Substitutions in a minibinder against a DUF3592 domain-containing protein

The target is a DUF3592 domain-containing protein from Gammaproteobacteria.

Target sequence: MLAIIFSSDAFAGYNANFDGKVKRVITYTYSTQILIEVENQPTSHPECTVFGLMVIDPDTPDNIRQLVLTRLMTAYATGEVVTIGYDNKGSCVNGRMKVFRVG

Starting binder sequence: GSSSSSLSSEETQEVMQELADYLVKQKKKGNKKKIKKIKKLADKYSETGDLEKFLKAVRKEIKS

In silico complex, binder last:
């Protein structure tokens, strides 16, 4: 009877949040990466080393990636504050912190 | 994805660029209602992942 347990902490991909306005959204015609700059984004991280822009995982399925991109573009256009979920312990892509949640 | 009428990568990028230009324009004009409509479309189709229907709805909204 010990199904325990646990609980686990699964590190479900992200474990921290911050709030800020979206300042930049960058896409590429020859790459699936999407880079963003958001107010209050972290400027230090125990594993990621490249700061200034955060990244939407380029391996995100294309349909989801375009919908996330639209959400970011609308947030940029309204100037609203969004909550960004990220992993404050790891999950770097080319040295940048990965965005797991917008909104 | 839907296999019967998927959009090409170029078509998708073109619509997304048109959307980006539209949103910048509406931001400059202060048209928050039009921007919120696009946000609602993105929220709606994020639940199903139906990018093709999303892009069609967006293109119709941009034209109106």
């Amino acid at each position: 009877m010990l199904a325990i347990i646990f609980s686990s902490d699964a590190f479900a991909g992200y474990n921290a949040n911050f709030d800020g306005k979206v300042k930049r959204v960058i896409t590429y015609t020859y790459s699936t990466q999407i880079l963003i700059e958001v107010e209050n984004q972290p400027t230090s991280h125990p594993e990621c080393t490249v700061f200034g822009l955060m990244v939407i995982d380029p391996d995100t399925p294309d349909n989801i990636r375009q919908l996330v991109l639209t959400r970011l573009m609308t947030a940029y256009a309204t100037g609203e504050v969004v909550t960004i979920g990220y992993d404050n312990k790891g999950s770097c892509v080319n040295g940048r912190m990965k965005v797991f949640r917008v909104g | 994805g839907s296999s019967s009428s998927s959009l090409s990568s170029e078509e998708t990028q073109e619509v997304m660029q048109e959307l980006a230009d539209y949103l910048v324009k509406q931001k400059k004009k202060g048209n928050k209602k039009k921007i919120k409509k696009i946000k609602k479309l993105a929220d709606k189709y994020s639940e199903t992942g139906d990018l093709e229907k999303f892009l069609k709805a967006v293109r119709k909204e941009i034209k109106s």

Every structure and every effect on binding described here comes from computation, not from experiment.

The first round makes V58A in the binder's third helix, where the valine has no lasting contact with the target. Predicted affinity falls sharply, and the starting design remains the incumbent. The variant cannot be placed reliably on the target. Interface contacts do not explain this, though the valine may help hold the binder's own helices together.

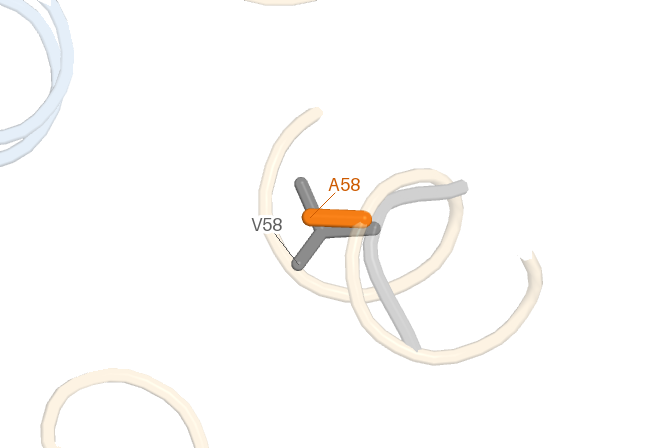
V58A laid onto the earlier pose, with no target residue near enough to draw; close-ups show old side chains in gray, new ones in orange and target residues in blue. Each close-up shows one of several predicted models, with close polar atoms joined by dashes; the discussion ignores those that don't recur across predictions.

Round two tries Y45R in the second helix, replacing a tyrosine that only grazes the target's L67. The result is a large predicted loss, and no dependable binding pose emerges. So faint a contact hardly accounts for this; perhaps the aromatic ring supports the binder's fold in a way a flexible, charged chain cannot.

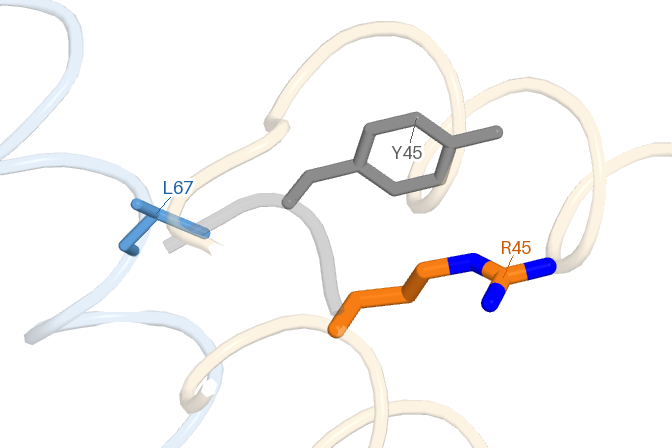
Y45R beside the target's L67.

Next comes M16H in the first helix, where the methionine rests against the target's Q66 and L69. Computed binding goes down steeply, and the arrangement of the complex becomes uncertain. Histidine's short, rigid ring may be unable to follow the path that methionine takes across this surface.

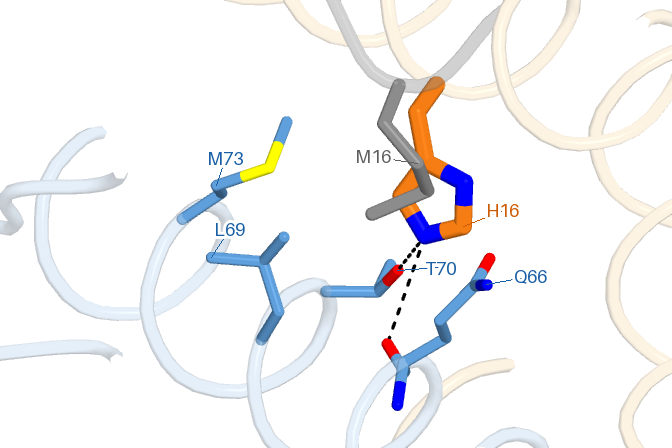
M16H with the target's Q66, L69, T70 and M73.

Round four combines Y45D/L51M. The tyrosine brushes the target's L67, while the leucine, in the third helix, lies against the target's N63 and Q66. This variant is expected to be a much weaker binder and has no well-defined pose. Losing the ring at position 45 could again be enough, so the round says little about methionine at 51.

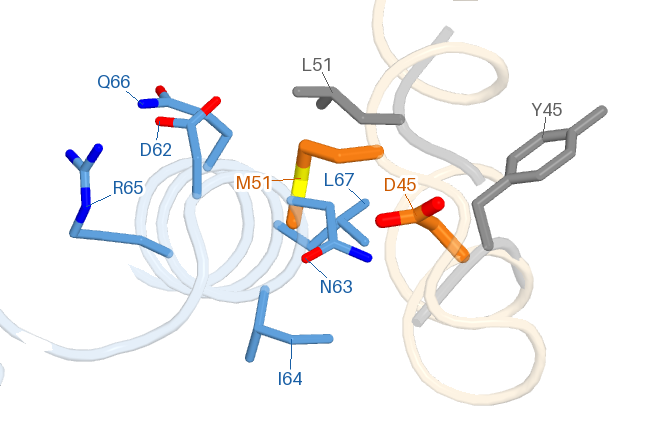
Y45D/L51M laid onto the earlier pose, near target residues D62 through L67.

In round five, V24A/K27A shortens two side chains in the first helix. The valine makes no consistent target contact, and the lysine leans on the target's Y76 and A77. Predicted affinity holds about level, and the incumbent stays. A24 remains clear of the target, and A27 still reaches A77 but not Y76, suggesting that the long lysine is dispensable in this design.

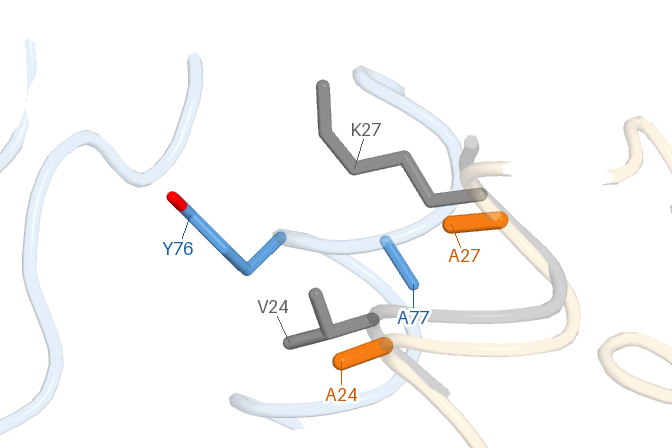
V24A/K27A with the target's Y76 and A77.

Round six makes I35V/K39L in the second helix. The isoleucine sits against the target's T74, A77 and T78; the lysine touches T74 and forms a salt bridge with the target's E80. The pair is expected to reduce affinity greatly, and the model finds no convincing pose. Valine offers less packing surface and leucine cannot pair with a carboxylate, so either could be responsible.

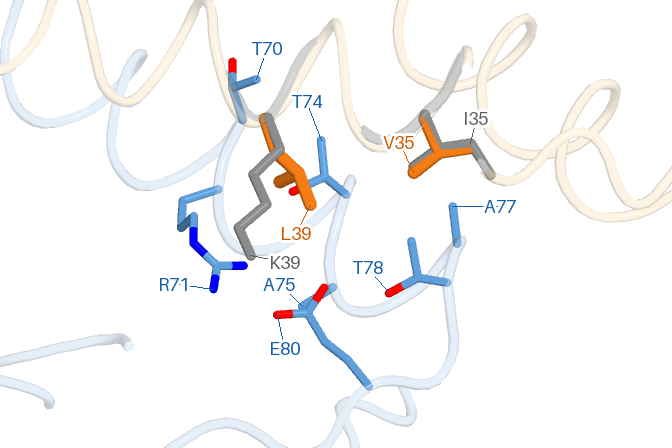
I35V/K39L laid onto the earlier pose, with target residues including T74, A77, T78 and E80.

Round seven introduces Q13E at a first-helix position with no persistent target contact. Computed binding is essentially unchanged, and the substitution is not kept. The glutamate just skims the target's T29, probably too lightly for its charge to matter.

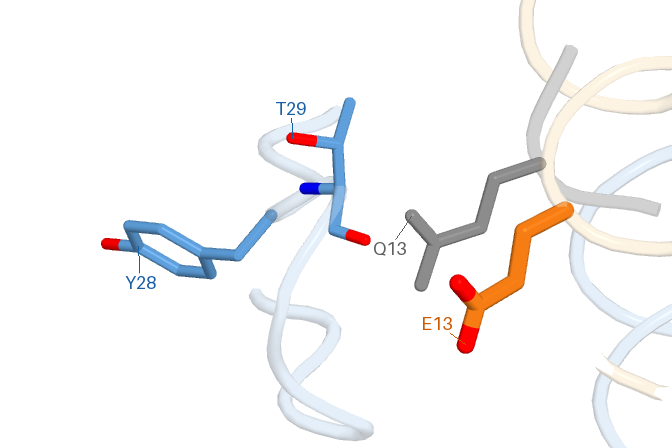
Q13E near the target's Y28 and T29.

Round eight pairs K39Y/F54T. The lysine meets the target's T74 and E80, and the phenylalanine, in the third helix, covers the target's L67 and T70. Predicted affinity falls a long way, with no trustworthy pose to inspect. Tyrosine gives up the positive charge and threonine gives up a broad nonpolar face. Both are plausible costs, but the round cannot separate them.

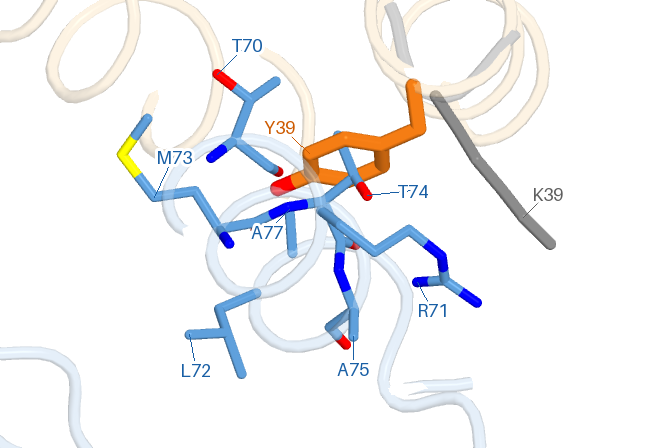
K39Y laid onto the earlier pose, with target residues including T70, R71 and T74.

Round nine tests T12Q/L51E. The threonine, in the first helix, contacts the target's Q66, and the leucine contacts both N63 and Q66. A large predicted loss follows, and the binder's placement is unresolved. Burying a charge where leucine sat would likely be costly, although the longer glutamine at 12 may also fit poorly.

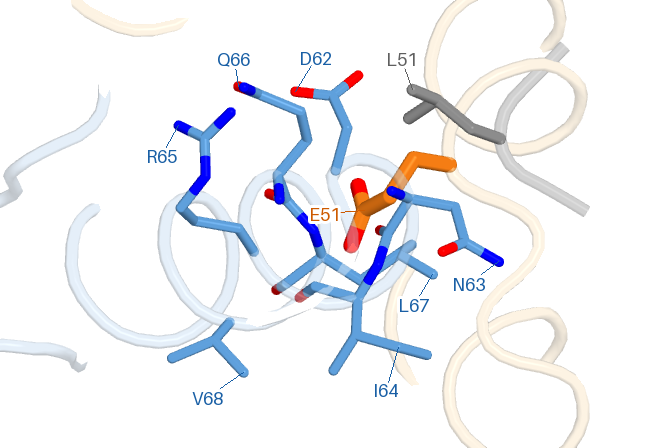
L51E laid onto the earlier pose, beside target residues D62 through V68.

Round ten makes A42S/L51V. The alanine, in the second helix, faces the target's T70, and the leucine again starts against the target's N63 and Q66. Computed binding goes down, less drastically than in round nine, and the pose is again in doubt. Serine may be too polar for its site, or valine too short. Every replacement of L51 has come with a second substitution, so the case for leucine is only suggestive.

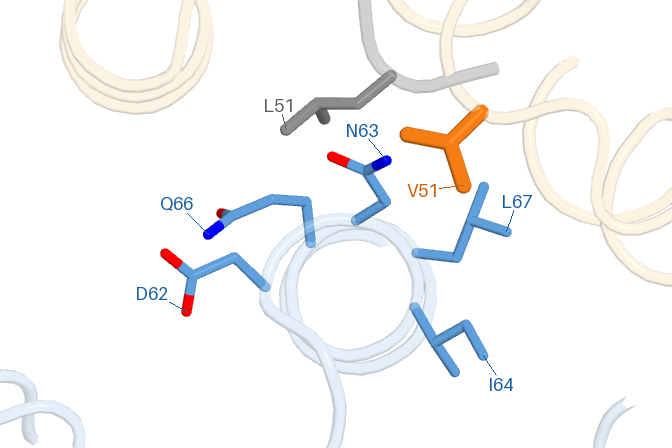
L51V with the target's D62, N63, I64, Q66 and L67.

Round eleven tries A42L/E47A, both in the second helix. The alanine touches the target's T70, while the glutamate has no regular partner on the target. Predicted affinity rises, and this variant becomes the incumbent. L42 spreads across the target's T70, R71 and T74, whereas A47 stays out of contact. The leucine probably fills space that alanine left empty, though its effect is not isolated.

Neighboring contacts shift too. The binder's M16, K27 and L51 pick up the target's T70, T78 and L67, respectively, while the binder's L19, L23 and K27 let go of T70, M73 and Y76.

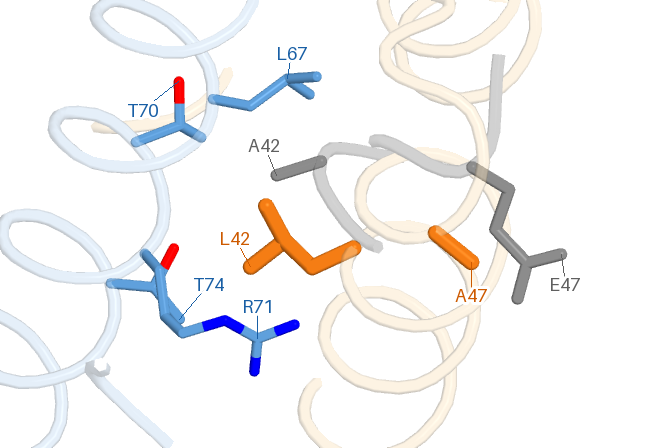
A42L/E47A with the target's L67, T70, R71 and T74.

Round twelve makes M16Q in the new incumbent, where the methionine lies against the target's T70. This brings a large predicted gain, and the variant takes over as incumbent. Q16 hydrogen-bonds to the target's Q66 and T70 and packs against M73. Farther along the helix, the binder's K27 gains a hydrogen bond to the backbone of the target's T78. Glutamine has roughly methionine's reach and flexibility but ends in an amide, which appears to suit these polar neighbors. Histidine's earlier result, albeit in the starting design, suggests that polarity without the right shape is not enough.

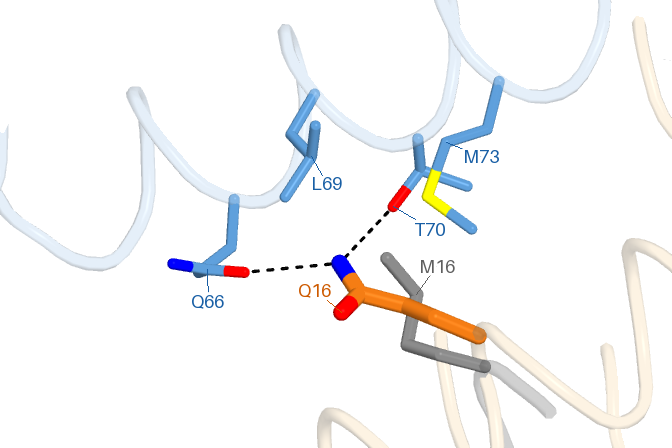
M16Q with the target's Q66, L69, T70 and M73.

Round thirteen combines S9K/Q26N at first-helix positions that do not consistently touch the target. Predicted affinity scarcely moves, so the incumbent stands. Neither new side chain engages the target, as would be expected if both face solvent.

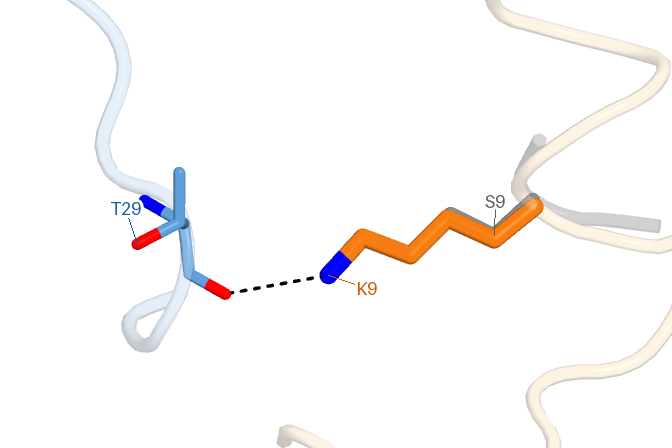
S9K with the target's T29.

In round fourteen the substitutions are S4D/A20M. The serine, near the binder's N-terminus, has no stable target contact, and the alanine only just reaches the target's M73 and A77. The variant is expected to be a stronger binder and becomes the incumbent. M20 settles against the target's M73, Y76 and A77, while D4 makes no lasting contact. A long, flexible, nonpolar side chain suits this hydrophobic patch, making methionine the likelier contributor, although it is not tested alone.

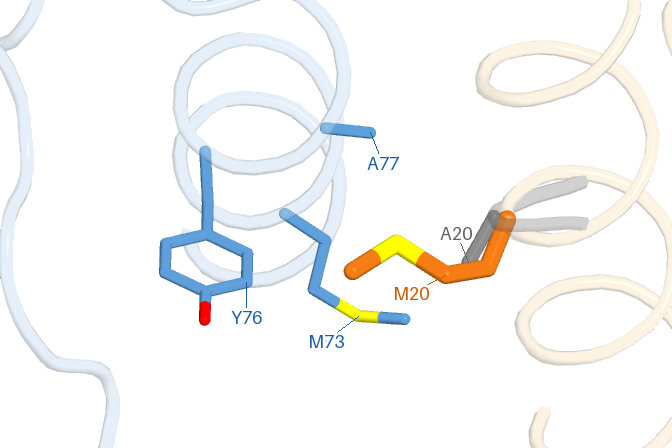
A20M with the target's M73, Y76 and A77.

Round fifteen makes Q16M, replacing the glutamine that hydrogen-bonds to the target's Q66 and T70 and rests on M73. Computed binding goes down sharply, and the incumbent keeps its place. Methionine packs against the target's L69 and T70 but loses the hydrogen bonds and the M73 contact. This single substitution mirrors round twelve and strengthens the inference that glutamine's amide matters here.

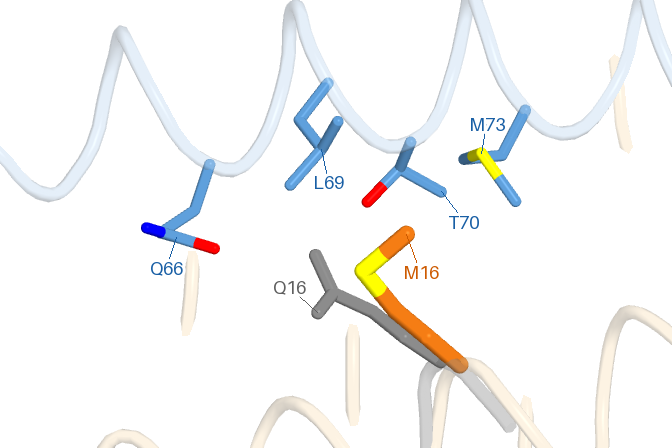
Q16M with the target's Q66, L69, T70 and M73.

Round sixteen tries Q16Y/D43R. The glutamine again starts with its contacts to the target's Q66, T70 and M73, and the aspartate, in the second helix, forms a salt bridge with the target's R71. Predicted affinity falls steeply, and neither substitution is kept. Y16 still hydrogen-bonds to Q66 and T70, but packs on T70 instead of M73. R43 has no lasting target contact, and the binder's T12 and M20 lose the target's Q66 and A77, respectively. The bulky ring may displace the first helix, and arginine puts a positive charge near R71; either or both could explain the result.

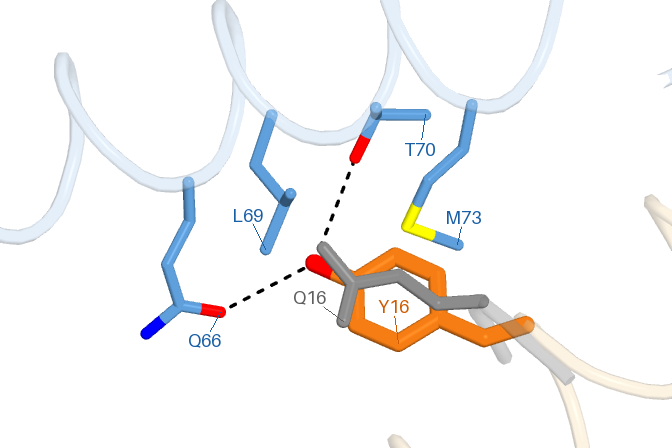
Q16Y with the target's Q66, L69, T70 and M73.

The best design overall is the incumbent from round fourteen, carrying S4D/M16Q/A20M/A42L/E47A. It is predicted to bind far more strongly than the starting design, and its interface is modelled with confidence.

Final binder sequence: GSSDSSLSSEETQEVQQELMDYLVKQKKKGNKKKIKKIKKLLDKYSATGDLEKFLKAVRKEIKS

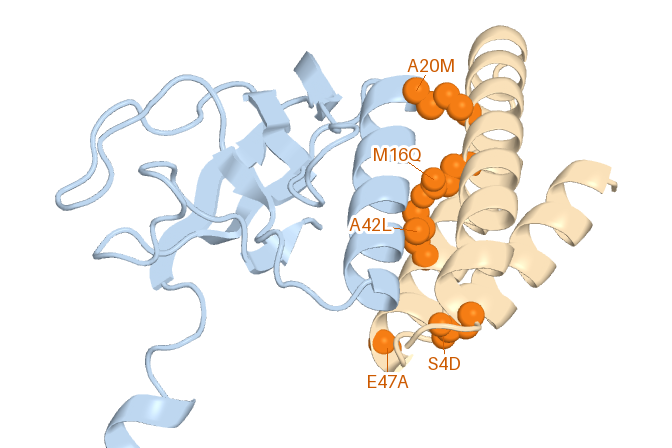
The final complex, with the target in pale blue, the binder in pale orange and side chains that differ from the start as orange spheres.

On this target, the predictions favor a binder that covers the helical face from N63 to T78 and reaches E80 just beyond it. The clearest preference is for glutamine at binder position 16, offering hydrogen bonds to the target's Q66 and T70 while lying against M73. With less certainty, since each arrived with a partner, they favor sizeable nonpolar side chains at binder positions 20 and 42: methionine against the target's M73, Y76 and A77, and leucine against T70, R71 and T74.

Around these, the modelled interface uses the binder's L51 and F54 near the target's L67, L23 and I35 near T78, and T12 against Q66, while the backbone of the binder's G49 hydrogen-bonds to the target's N63. Charges are matched, with the binder's K39 opposite the target's E80 and the binder's D43 opposite the target's R71.

The predictions argue against methionine or histidine at binder position 16. More tentatively, they disfavor tyrosine there, removing or reversing the paired charges, and making positions 35, 51 or 54 smaller or more polar. They also favor keeping the binder's Y45 and V58, a reminder that a residue with little or no target contact is not necessarily free to change.